# Side-chain swaps in a nanobody against an archaeal YhbY protein

The starting design is a 119-residue nanobody with no well-defined position on its target, an archaeal RNA-binding protein of the YhbY family. All structures and changes in binding described here come from computation rather than laboratory measurement.

Target sequence: MSREFKPSVRIGKTGLTDGITEEIKGQLKSRILVKIKMNKGIYDREARIQIWEHLEQETGATLVMSRGNVGVLWLN

Starting nanobody: QVQLVESGGGLVQAGGSLRLSCAASGSISSMPDMGWYRQAPGKQRELVAAIEDNGYIDYADSVKGRFTISRDNAKNTVYLQMNSLKPGDTAVYYCNLELYALFSNDQYWGQGTQVTVSS

Modelled complex:
Amino acid sequence: MSREFKPSVRIGKTGLTDGITEEIKGQLKSRILVKIKMNKGIYDREARIQIWEHLEQETGATLVMSRGNVGVLWLN
Amino acid sequence: QVQLVESGGGLVQAGGSLRLSCAASGSISSMPDMGWYRQAPGKQRELVAAIEDNGYIDYADSVKGRFTISRDNAKNTVYLQMNSLKPGDTAVYYCNLELYALFSNDQYWGQGTQVTVSS
């Protein structure tokens, strides 16, 4: 039995825009966890690490899971 | 517990077409993300086309306009129509399926099907 937790935010070809960052902040206010997916084939490992670090800095949230192109932010 | 069966690969001359199919079976409890990747010898595996559970479609720039991904949700089958094939499309093509769990993402891969485009 698995519990589904689908991404609710996507980071596409245009990258991590201010609009996406504000969307993530908005979701973090109403949710404990926000799962974010980066489009496959666009971001290498180093780019993904930089995006997660930038998101932690901008949102104040903590990255509590990352696997491939998907990560989960938590704002206590 | 998901199995992916690819078919449709082969040898074709430049300018030709091929249609790949990937049928998924097993414990698929939600609509998956599915897609096609390829790997040529000595190169990293790269995304070719993806179709997400919400219908979002993405293509690698190198295939956009030539390849079309589609899905039959009733059959859990994804297709890749490859037109105007070039020798640079030569690779092993892999089907990918991704399911989302609370603290993990389960990925499944097919064994691959060879596509060879002769000049």

Numbering is sequential along each chain and follows no antibody scheme. Each mutant is made from, and compared with, the best design so far, called the template. Swapped residues always belong to the nanobody, and their contact partners to the target.

## The CDR loops and the target's basic surface

The first mutant changes Tyr56 to Gln in CDR2, and Asn96 to Asp and Tyr100 to Lys in CDR3, none of which has a reliable contact. With these swaps, the binder ends up binding worse in the prediction. It still finds no settled position, so contacts cannot explain the decline.

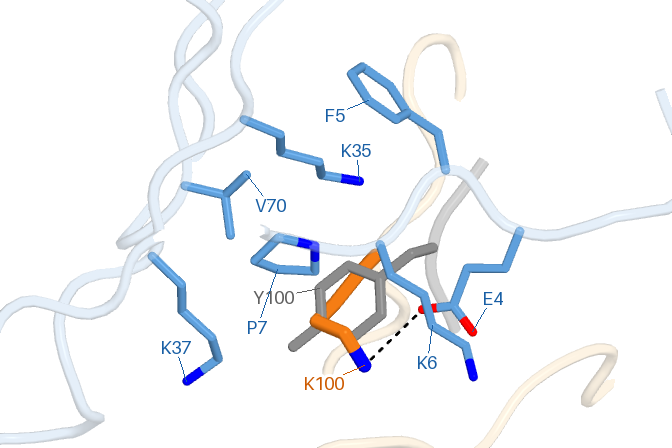
Tyr100 to Lys near target Phe5, Pro7 and Lys37, with the old side chain gray, the new one orange and target residues blue. The close-ups each come from a single predicted structure, whose polar contacts are dashed; a bond that most other predictions lack is treated as absent in the text.

The next swaps are Asp58 to Glu in CDR2 and Ser104 to Asn in CDR3, again without established partners. This mutant may well bind more tightly, by prediction, and becomes the template. A defined complex appears: Glu58 rests against target Asn39 and Lys40 and hydrogen-bonds to the backbone of Lys40 and Gly41, while Asn104 hydrogen-bonds to target Arg67. Both side chains are longer and may reach partners more easily, though their contributions cannot be separated.

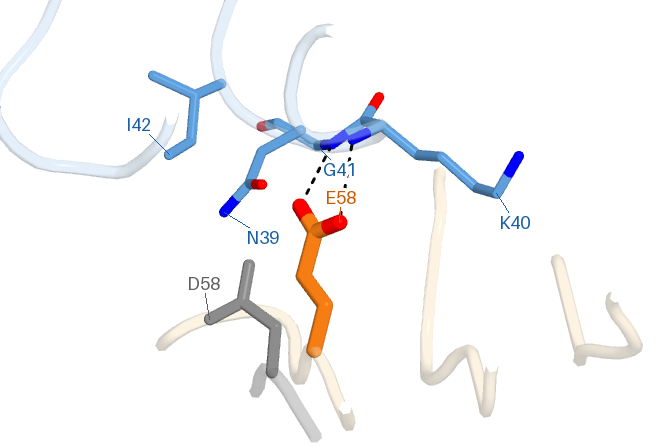
Asp58 to Glu beside target Asn39, Lys40 and Gly41.

Asp33 to Ser (CDR1) and Glu52 to Phe (CDR2) are combined with Tyr100 to Trp and Asn105 to Trp (CDR3). Both acids form salt bridges with target Lys37, and Glu52 also with Arg10. Tyr100 lies along target Phe5, Lys6, Pro7 and Lys37, and Asn105 hydrogen-bonds to Lys35. The mutant is predicted to bind far less avidly than the template. It has no stable placement, perhaps because the basic surface loses acidic partners while having to accommodate bulky rings.

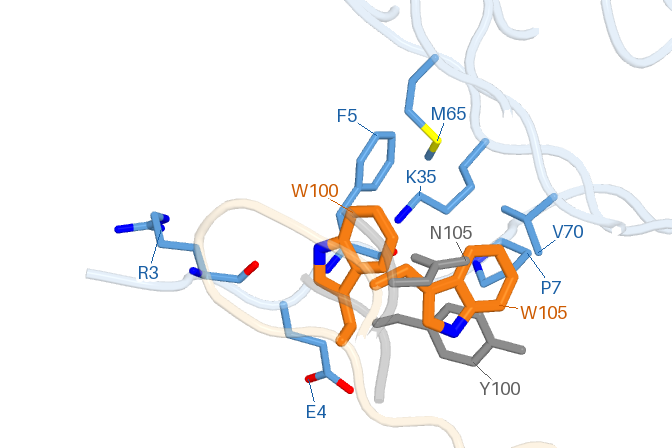
Tyr100 to Trp and Asn105 to Trp, overlaid on the template's pose near target Phe5, Pro7, Lys35 and Met65.

Another mutant carries Ser30 to Glu, Glu98 to Asp and Ala101 to Gly. Ser30, in CDR1, hydrogen-bonds to target Glu4; in CDR3, Glu98 pairs with target Lys40 and the Ala101 backbone bonds to Lys35. The modelled interface is much less stable, and its geometry becomes uncertain. Glu30 could repel target Glu4, and the shorter Asp98 may fall short of Lys40.

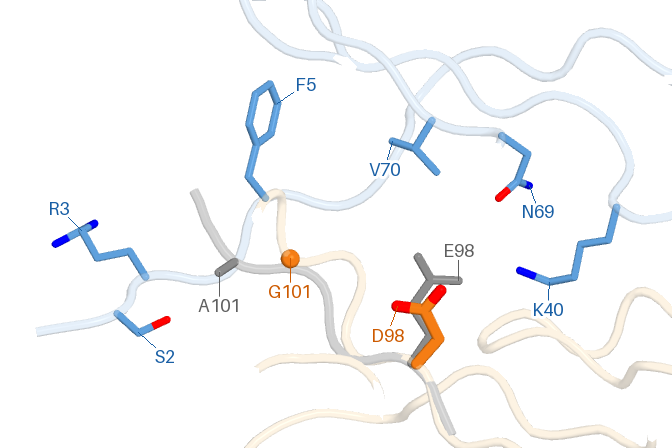
Ala101 to Gly and Glu98 to Asp, overlaid on the template's pose near target Phe5 and Lys40.

Asp53 to Tyr in CDR2 comes with Tyr100 to Leu and Leu102 to Gly. Asp53 forms a salt bridge with target Lys6, Tyr100 covers Lys6, Pro7 and Lys37, and Leu102 touches Phe5 and bonds to the Arg3 backbone. Predicted affinity stands above the template's, and all three swaps are carried forward. Tyr53 lies against target Lys6 and Pro7, hydrogen-bonding to the Pro7 backbone. The backbones of Leu100 and Gly102 bond to target Lys35, and the nanobody's Phe103 gains contact with target Val64 and Met65, although Asn104 loses its bond to Arg67. Smaller side chains may let CDR3 settle against the target's strands.

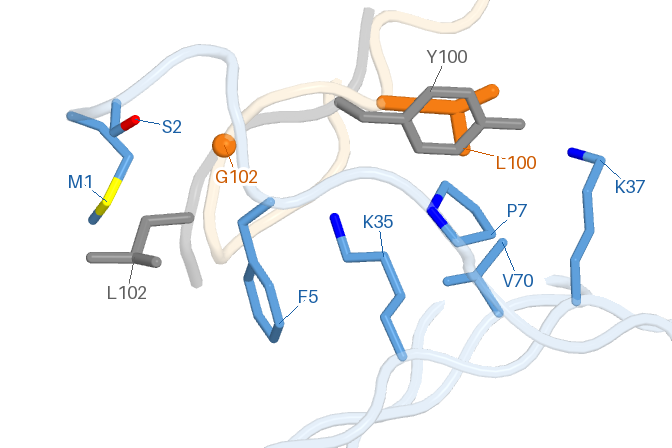
Tyr100 to Leu and Leu102 to Gly near target Phe5, Pro7, Lys35 and Lys37.

## Around target Arg10, Lys40 and Met65

Glu52 to Tyr, Tyr56 to Trp and Ala101 to Gln follow. Glu52 pairs with target Arg10 and touches Lys37 and Lys40, Tyr56 leans on Arg10 and hydrogen-bonds to Asn39, and Ala101 shares a backbone hydrogen bond with Phe5. Introducing these swaps sharply decreases computed affinity. No clear complex remains, plausibly because an acid among basic residues is lost and all three positions grow.

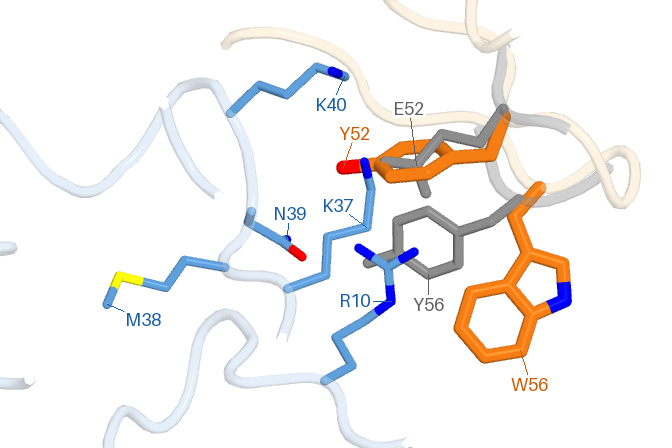
Glu52 to Tyr and Tyr56 to Trp, overlaid on the template's pose near target Arg10, Lys37, Asn39 and Lys40.

The next mutant has Glu58 to Asn, Asn104 to Ser and Asn105 to Pro. Glu58 holds the target's Asn39–Gly41 loop, Asn104 only grazes Met65, and Asn105 touches Val70 and bonds to Lys35 and Arg67. Here the binder is expected to end up binding about as well as before. Ser104 meets target Met65 and Pro105 sits against Met65, Arg67 and Val70, while Asn58 keeps only a bond to the Lys40 backbone. Better CDR3 packing may offset a looser hold on the loop.

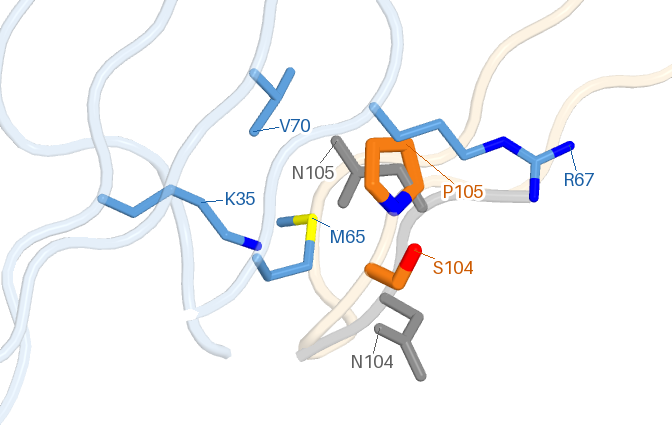
Asn105 to Pro and Asn104 to Ser beside target Met65, Arg67 and Val70.

Ser29 to Asp, Glu52 to Gln, Glu58 to Tyr and Glu98 to Tyr are made together. The Ser29 backbone, in CDR1, bonds to target Arg3, and the glutamates all contact Lys40, with Glu52 also bridging to Arg10. This mutant may well bind far less tightly, according to the prediction. It lacks a dependable orientation, probably because so much negative charge is withdrawn from around target Lys40.

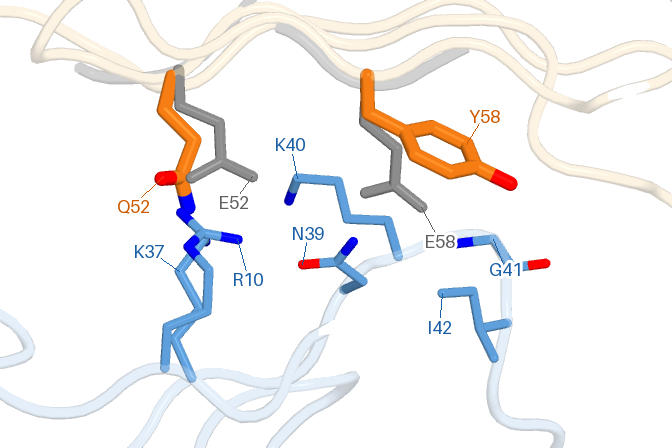
Glu58 to Tyr and Glu52 to Gln, overlaid on the template's pose near target Arg10, Lys40 and Gly41.

Tyr56 to Thr and Ala101 to Gly now accompany Glu58 to Asn and Asn105 to Pro. The old residues contact, respectively, target Arg10 and Asn39, the Phe5 backbone, the Lys40 loop, and Lys35, Arg67 and Val70. The mutant is predicted to bind about as avidly as the template. Thr56 only brushes its partners and Asn58 has a reduced hold, but Gly101 keeps the backbone bond, which needs no side chain. Pro105 against target Met65 and a new bond from the nanobody's Tyr53 to target Arg10 may compensate.

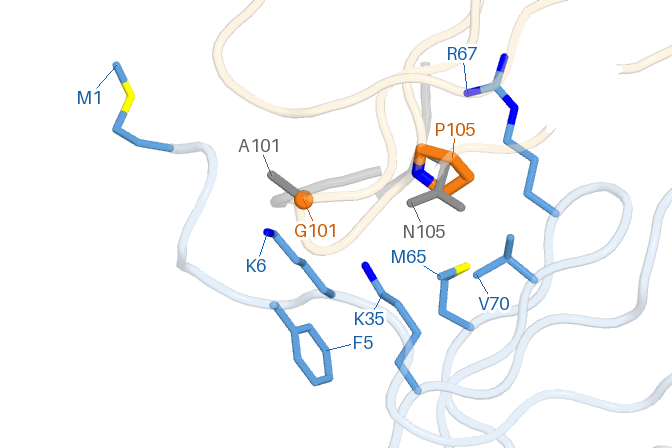
Asn105 to Pro and Ala101 to Gly near target Phe5, Met65, Arg67 and Val70.

A further mutant pairs Tyr56 to Thr with Asn104 to Ser, replacing the ring against target Arg10 and Asn39 and the amide at the edge of Met65. The computed interface is far less stable, with no definite arrangement of the chains. Contacts do not explain this well, since each swap has been tolerated in a mutant containing Pro105. Their effects appear to depend on the surrounding sequence.

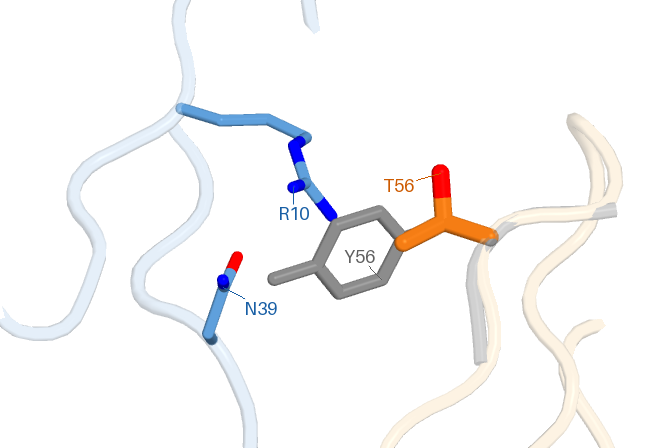
Tyr56 to Thr beside target Arg10 and Asn39.

Glu52 to Tyr and Tyr56 to Gln, both facing target Arg10, are joined by Phe103 to Ile and Asn104 to Gln. Phe103 nestles among target Phe5, Val64, Met65 and Val72, while Asn104 hardly reaches Met65. Predicted affinity stands far below the template's, and the binding mode is unresolved. Losing the Glu52 salt bridge could account for this, as could removing an aromatic ring from a hydrophobic patch.

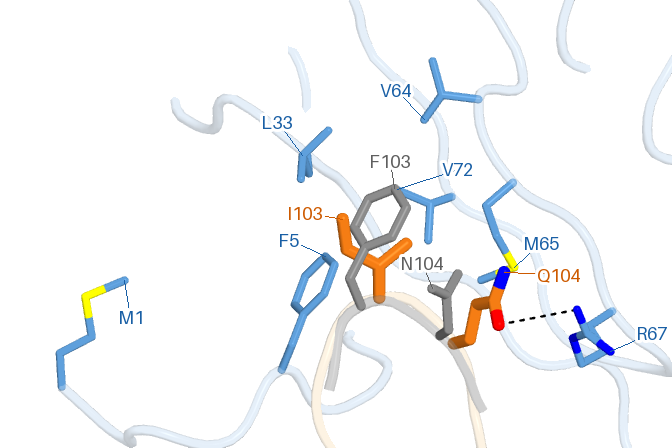
Phe103 to Ile and Asn104 to Gln near target Phe5, Val64, Met65 and Val72.

## The target's N-terminal loop and neighbouring strands

Ser29 to Gly, Glu58 to Tyr and Leu100 to Val alter residues that bond to target Arg3, the Lys40–Gly41 backbone and Lys35, respectively. Introducing them leaves modelled affinity essentially unchanged. Gly29 skims target Glu4, Tyr58 rests on Gly41, and Val100 keeps the Lys35 bond while touching Pro7 and Lys37. The nanobody's Met31 also reaches target Lys6 and Pro7, so added packing may balance lost polar contacts, including the salt bridge from Asp33 to target Lys40.

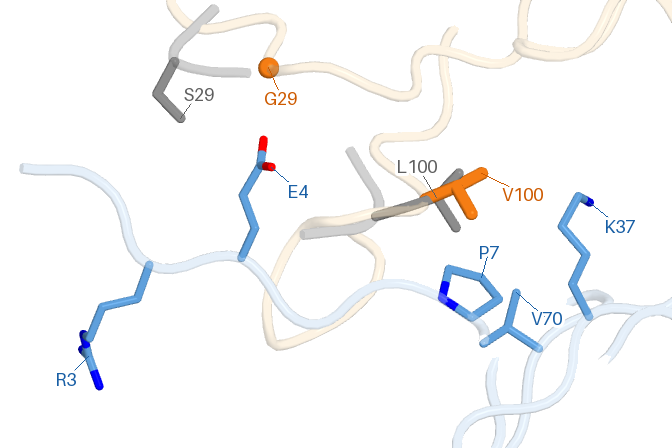
Leu100 to Val and Ser29 to Gly near target Glu4, Pro7 and Lys37.

Tyr53 to Asp removes the ring on target Lys6 and Pro7, alongside Glu58 to Asn at the Lys40 loop and Asn105 to Pro near Lys35, Arg67 and Val70. With this combination, the binder is predicted to bind about as well as before. Asp53 finds a salt bridge with target Arg10, Asn58 retains the loop's backbone bonds, and Pro105 again meets Met65. Position 53 can apparently trade packing for charge pairing.

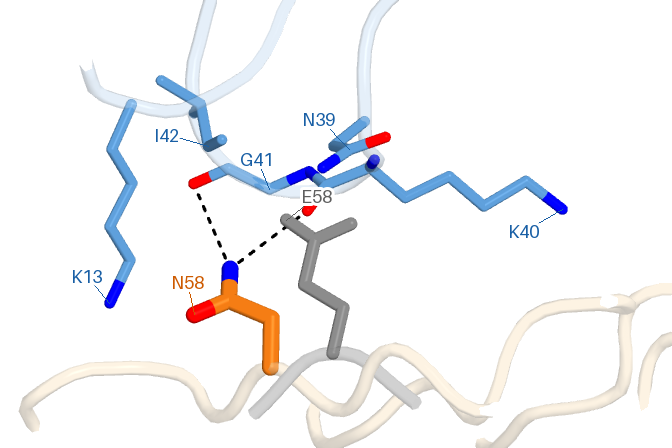
Glu58 to Asn beside target Asn39, Lys40 and Gly41.

Met31 to Ile and Asp106 to Glu, at positions without lasting target contact, are combined with Asn104 to Ser and Asn105 to Pro. Asn104 is on the fringe of target Met65, and Asn105 contacts Lys35, Arg67 and Val70. This mutant may well bind far more tightly, by prediction, and becomes the template. Ser104 and Pro105 both press against target Met65, and Pro105 also lies on Arg67 and Val70, keeping the backbone bond to Arg67. Phe103 gives up target Val64 but gains a backbone bond to Lys35. Proline may stiffen CDR3 in a suitable shape, now with Glu58 retained. Ile31 and Glu106 make no steady contact, although indirect contributions remain possible.

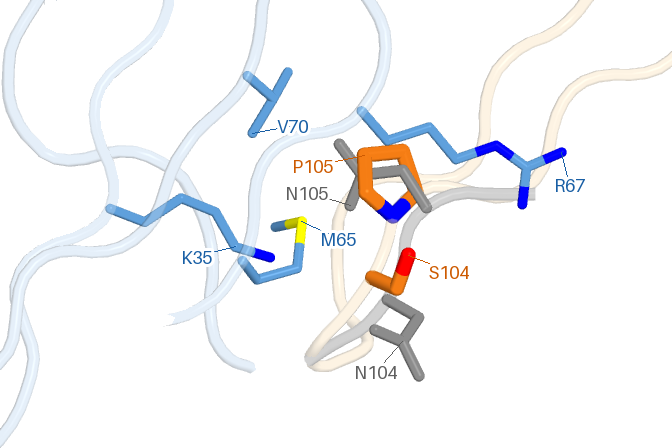
Asn105 to Pro and Asn104 to Ser beside target Lys35, Met65, Arg67 and Val70.

Glu58 to Asn, at the target's Lys40 loop, is next paired with Gln107 to Asp, a CDR3 position with no regular partner. The mutant is expected to bind less avidly than the template. Asp107 gains a salt bridge with target Arg67, and Asn58 keeps the backbone bonds but loses its packing against Asn39 and Lys40. A cost at position 58 would fit the idea that Asn58 earlier masked a benefit from Pro105, though neither swap is isolated.

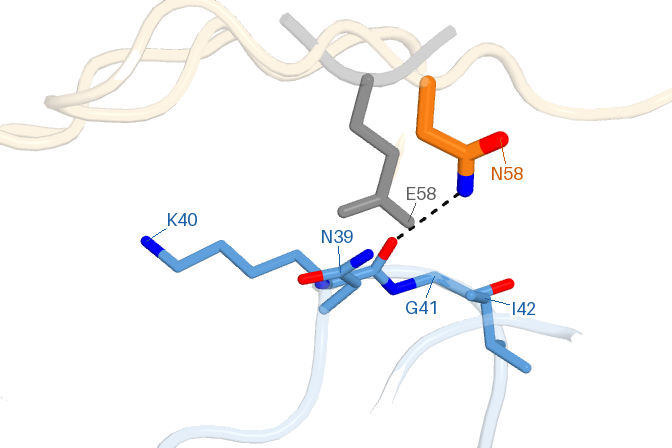
Glu58 to Asn near target Asn39, Lys40, Gly41 and Ile42.

Another mutant contains Asn54 to Thr, Leu100 to Ile, Phe103 to Leu and Ser104 to Pro. Asn54, in CDR2, grazes target Arg10; Leu100 touches Pro7 and Lys37; Phe103 contacts Phe5, Met65, Val72 and Lys35; and Ser104 meets Met65. The predicted interface is much less stable. Thr54 and Ile100 preserve the old contacts and Pro104 adds target Arg67, but Leu103 loses Val72 and the backbone bond to Lys35. Leucine may underfill the patch, and consecutive prolines could strain the loop.

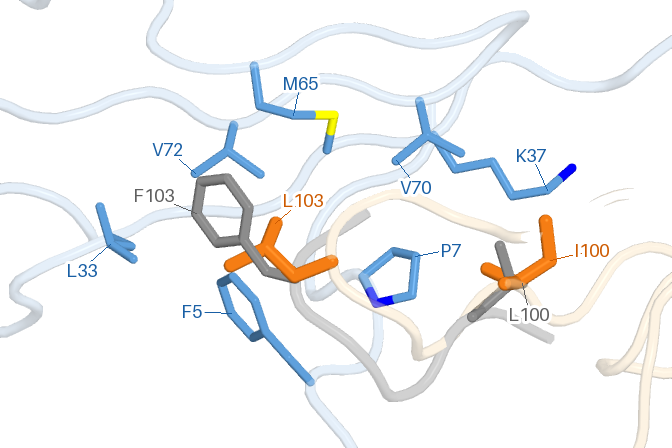
Leu100 to Ile and Phe103 to Leu near target Phe5, Pro7, Met65 and Val72.

Ala50 to Val, Tyr53 to Arg and Tyr56 to Thr in CDR2 come with Ser104 to Thr. Ala50 touches target Lys40, Tyr53 Lys6 and Pro7, Tyr56 Arg10 and Asn39, and Ser104 Met65. Computed affinity stands far below the template's, and the nanobody can no longer be placed reliably. Arg53 may be repelled by target Lys6 and Arg10, while Val50 could crowd Lys40.

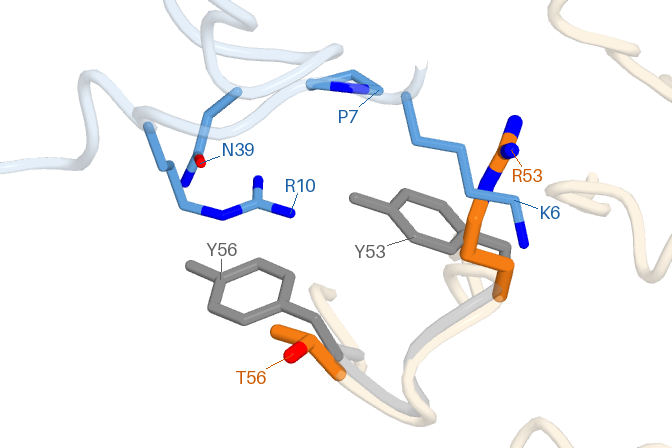
Tyr53 to Arg and Tyr56 to Thr, overlaid on the template's pose near target Lys6, Pro7, Arg10 and Asn39.

## What the target asks of a binder

The best design carries Met31 to Ile, Asp53 to Tyr, Asp58 to Glu, Tyr100 to Leu, Leu102 to Gly, Ser104 to Ser by way of Asn, Asn105 to Pro and Asp106 to Glu, so position 104 is back to its original residue. It has a well-defined modelled interface and is predicted to bind far better than the start.

Final nanobody: QVQLVESGGGLVQAGGSLRLSCAASGSISSIPDMGWYRQAPGKQRELVAAIEYNGYIEYADSVKGRFTISRDNAKNTVYLQMNSLKPGDTAVYYCNLELLAGFSPEQYWGQGTQVTVSS

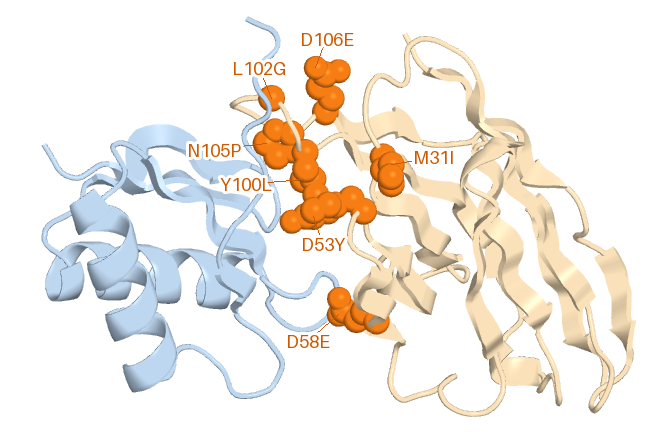
The whole final complex, with the target pale blue, the nanobody pale orange and side chains that differ from the start as orange spheres.

The predictions favor acids facing the target's basic cluster of Arg10, Lys37 and Lys40, supplied by the nanobody's Asp33, Glu52 and Glu98. Glu58 suits the target's Asn39–Gly41 loop, though Asn or Tyr is sometimes tolerated. Tyr56 is the safest choice against target Arg10 and Asn39, and position 53 accepts Tyr or Asp.

In CDR3, they favor a medium aliphatic residue at 100 and small residues at 101 and 102, with the backbone bonding to target Phe5 and Lys35. An aromatic Phe103 fits the target's Phe5, Met65 and Val72 patch, followed by a small Ser104 and a rigid Pro105 over Met65.

They disfavor removing the acids around target Lys37 and Lys40, adding positive charge at 53 or 100, placing tryptophan at 56, 100 or 105, and shrinking Phe103. Because every mutant combines swaps, each of these preferences remains an inference.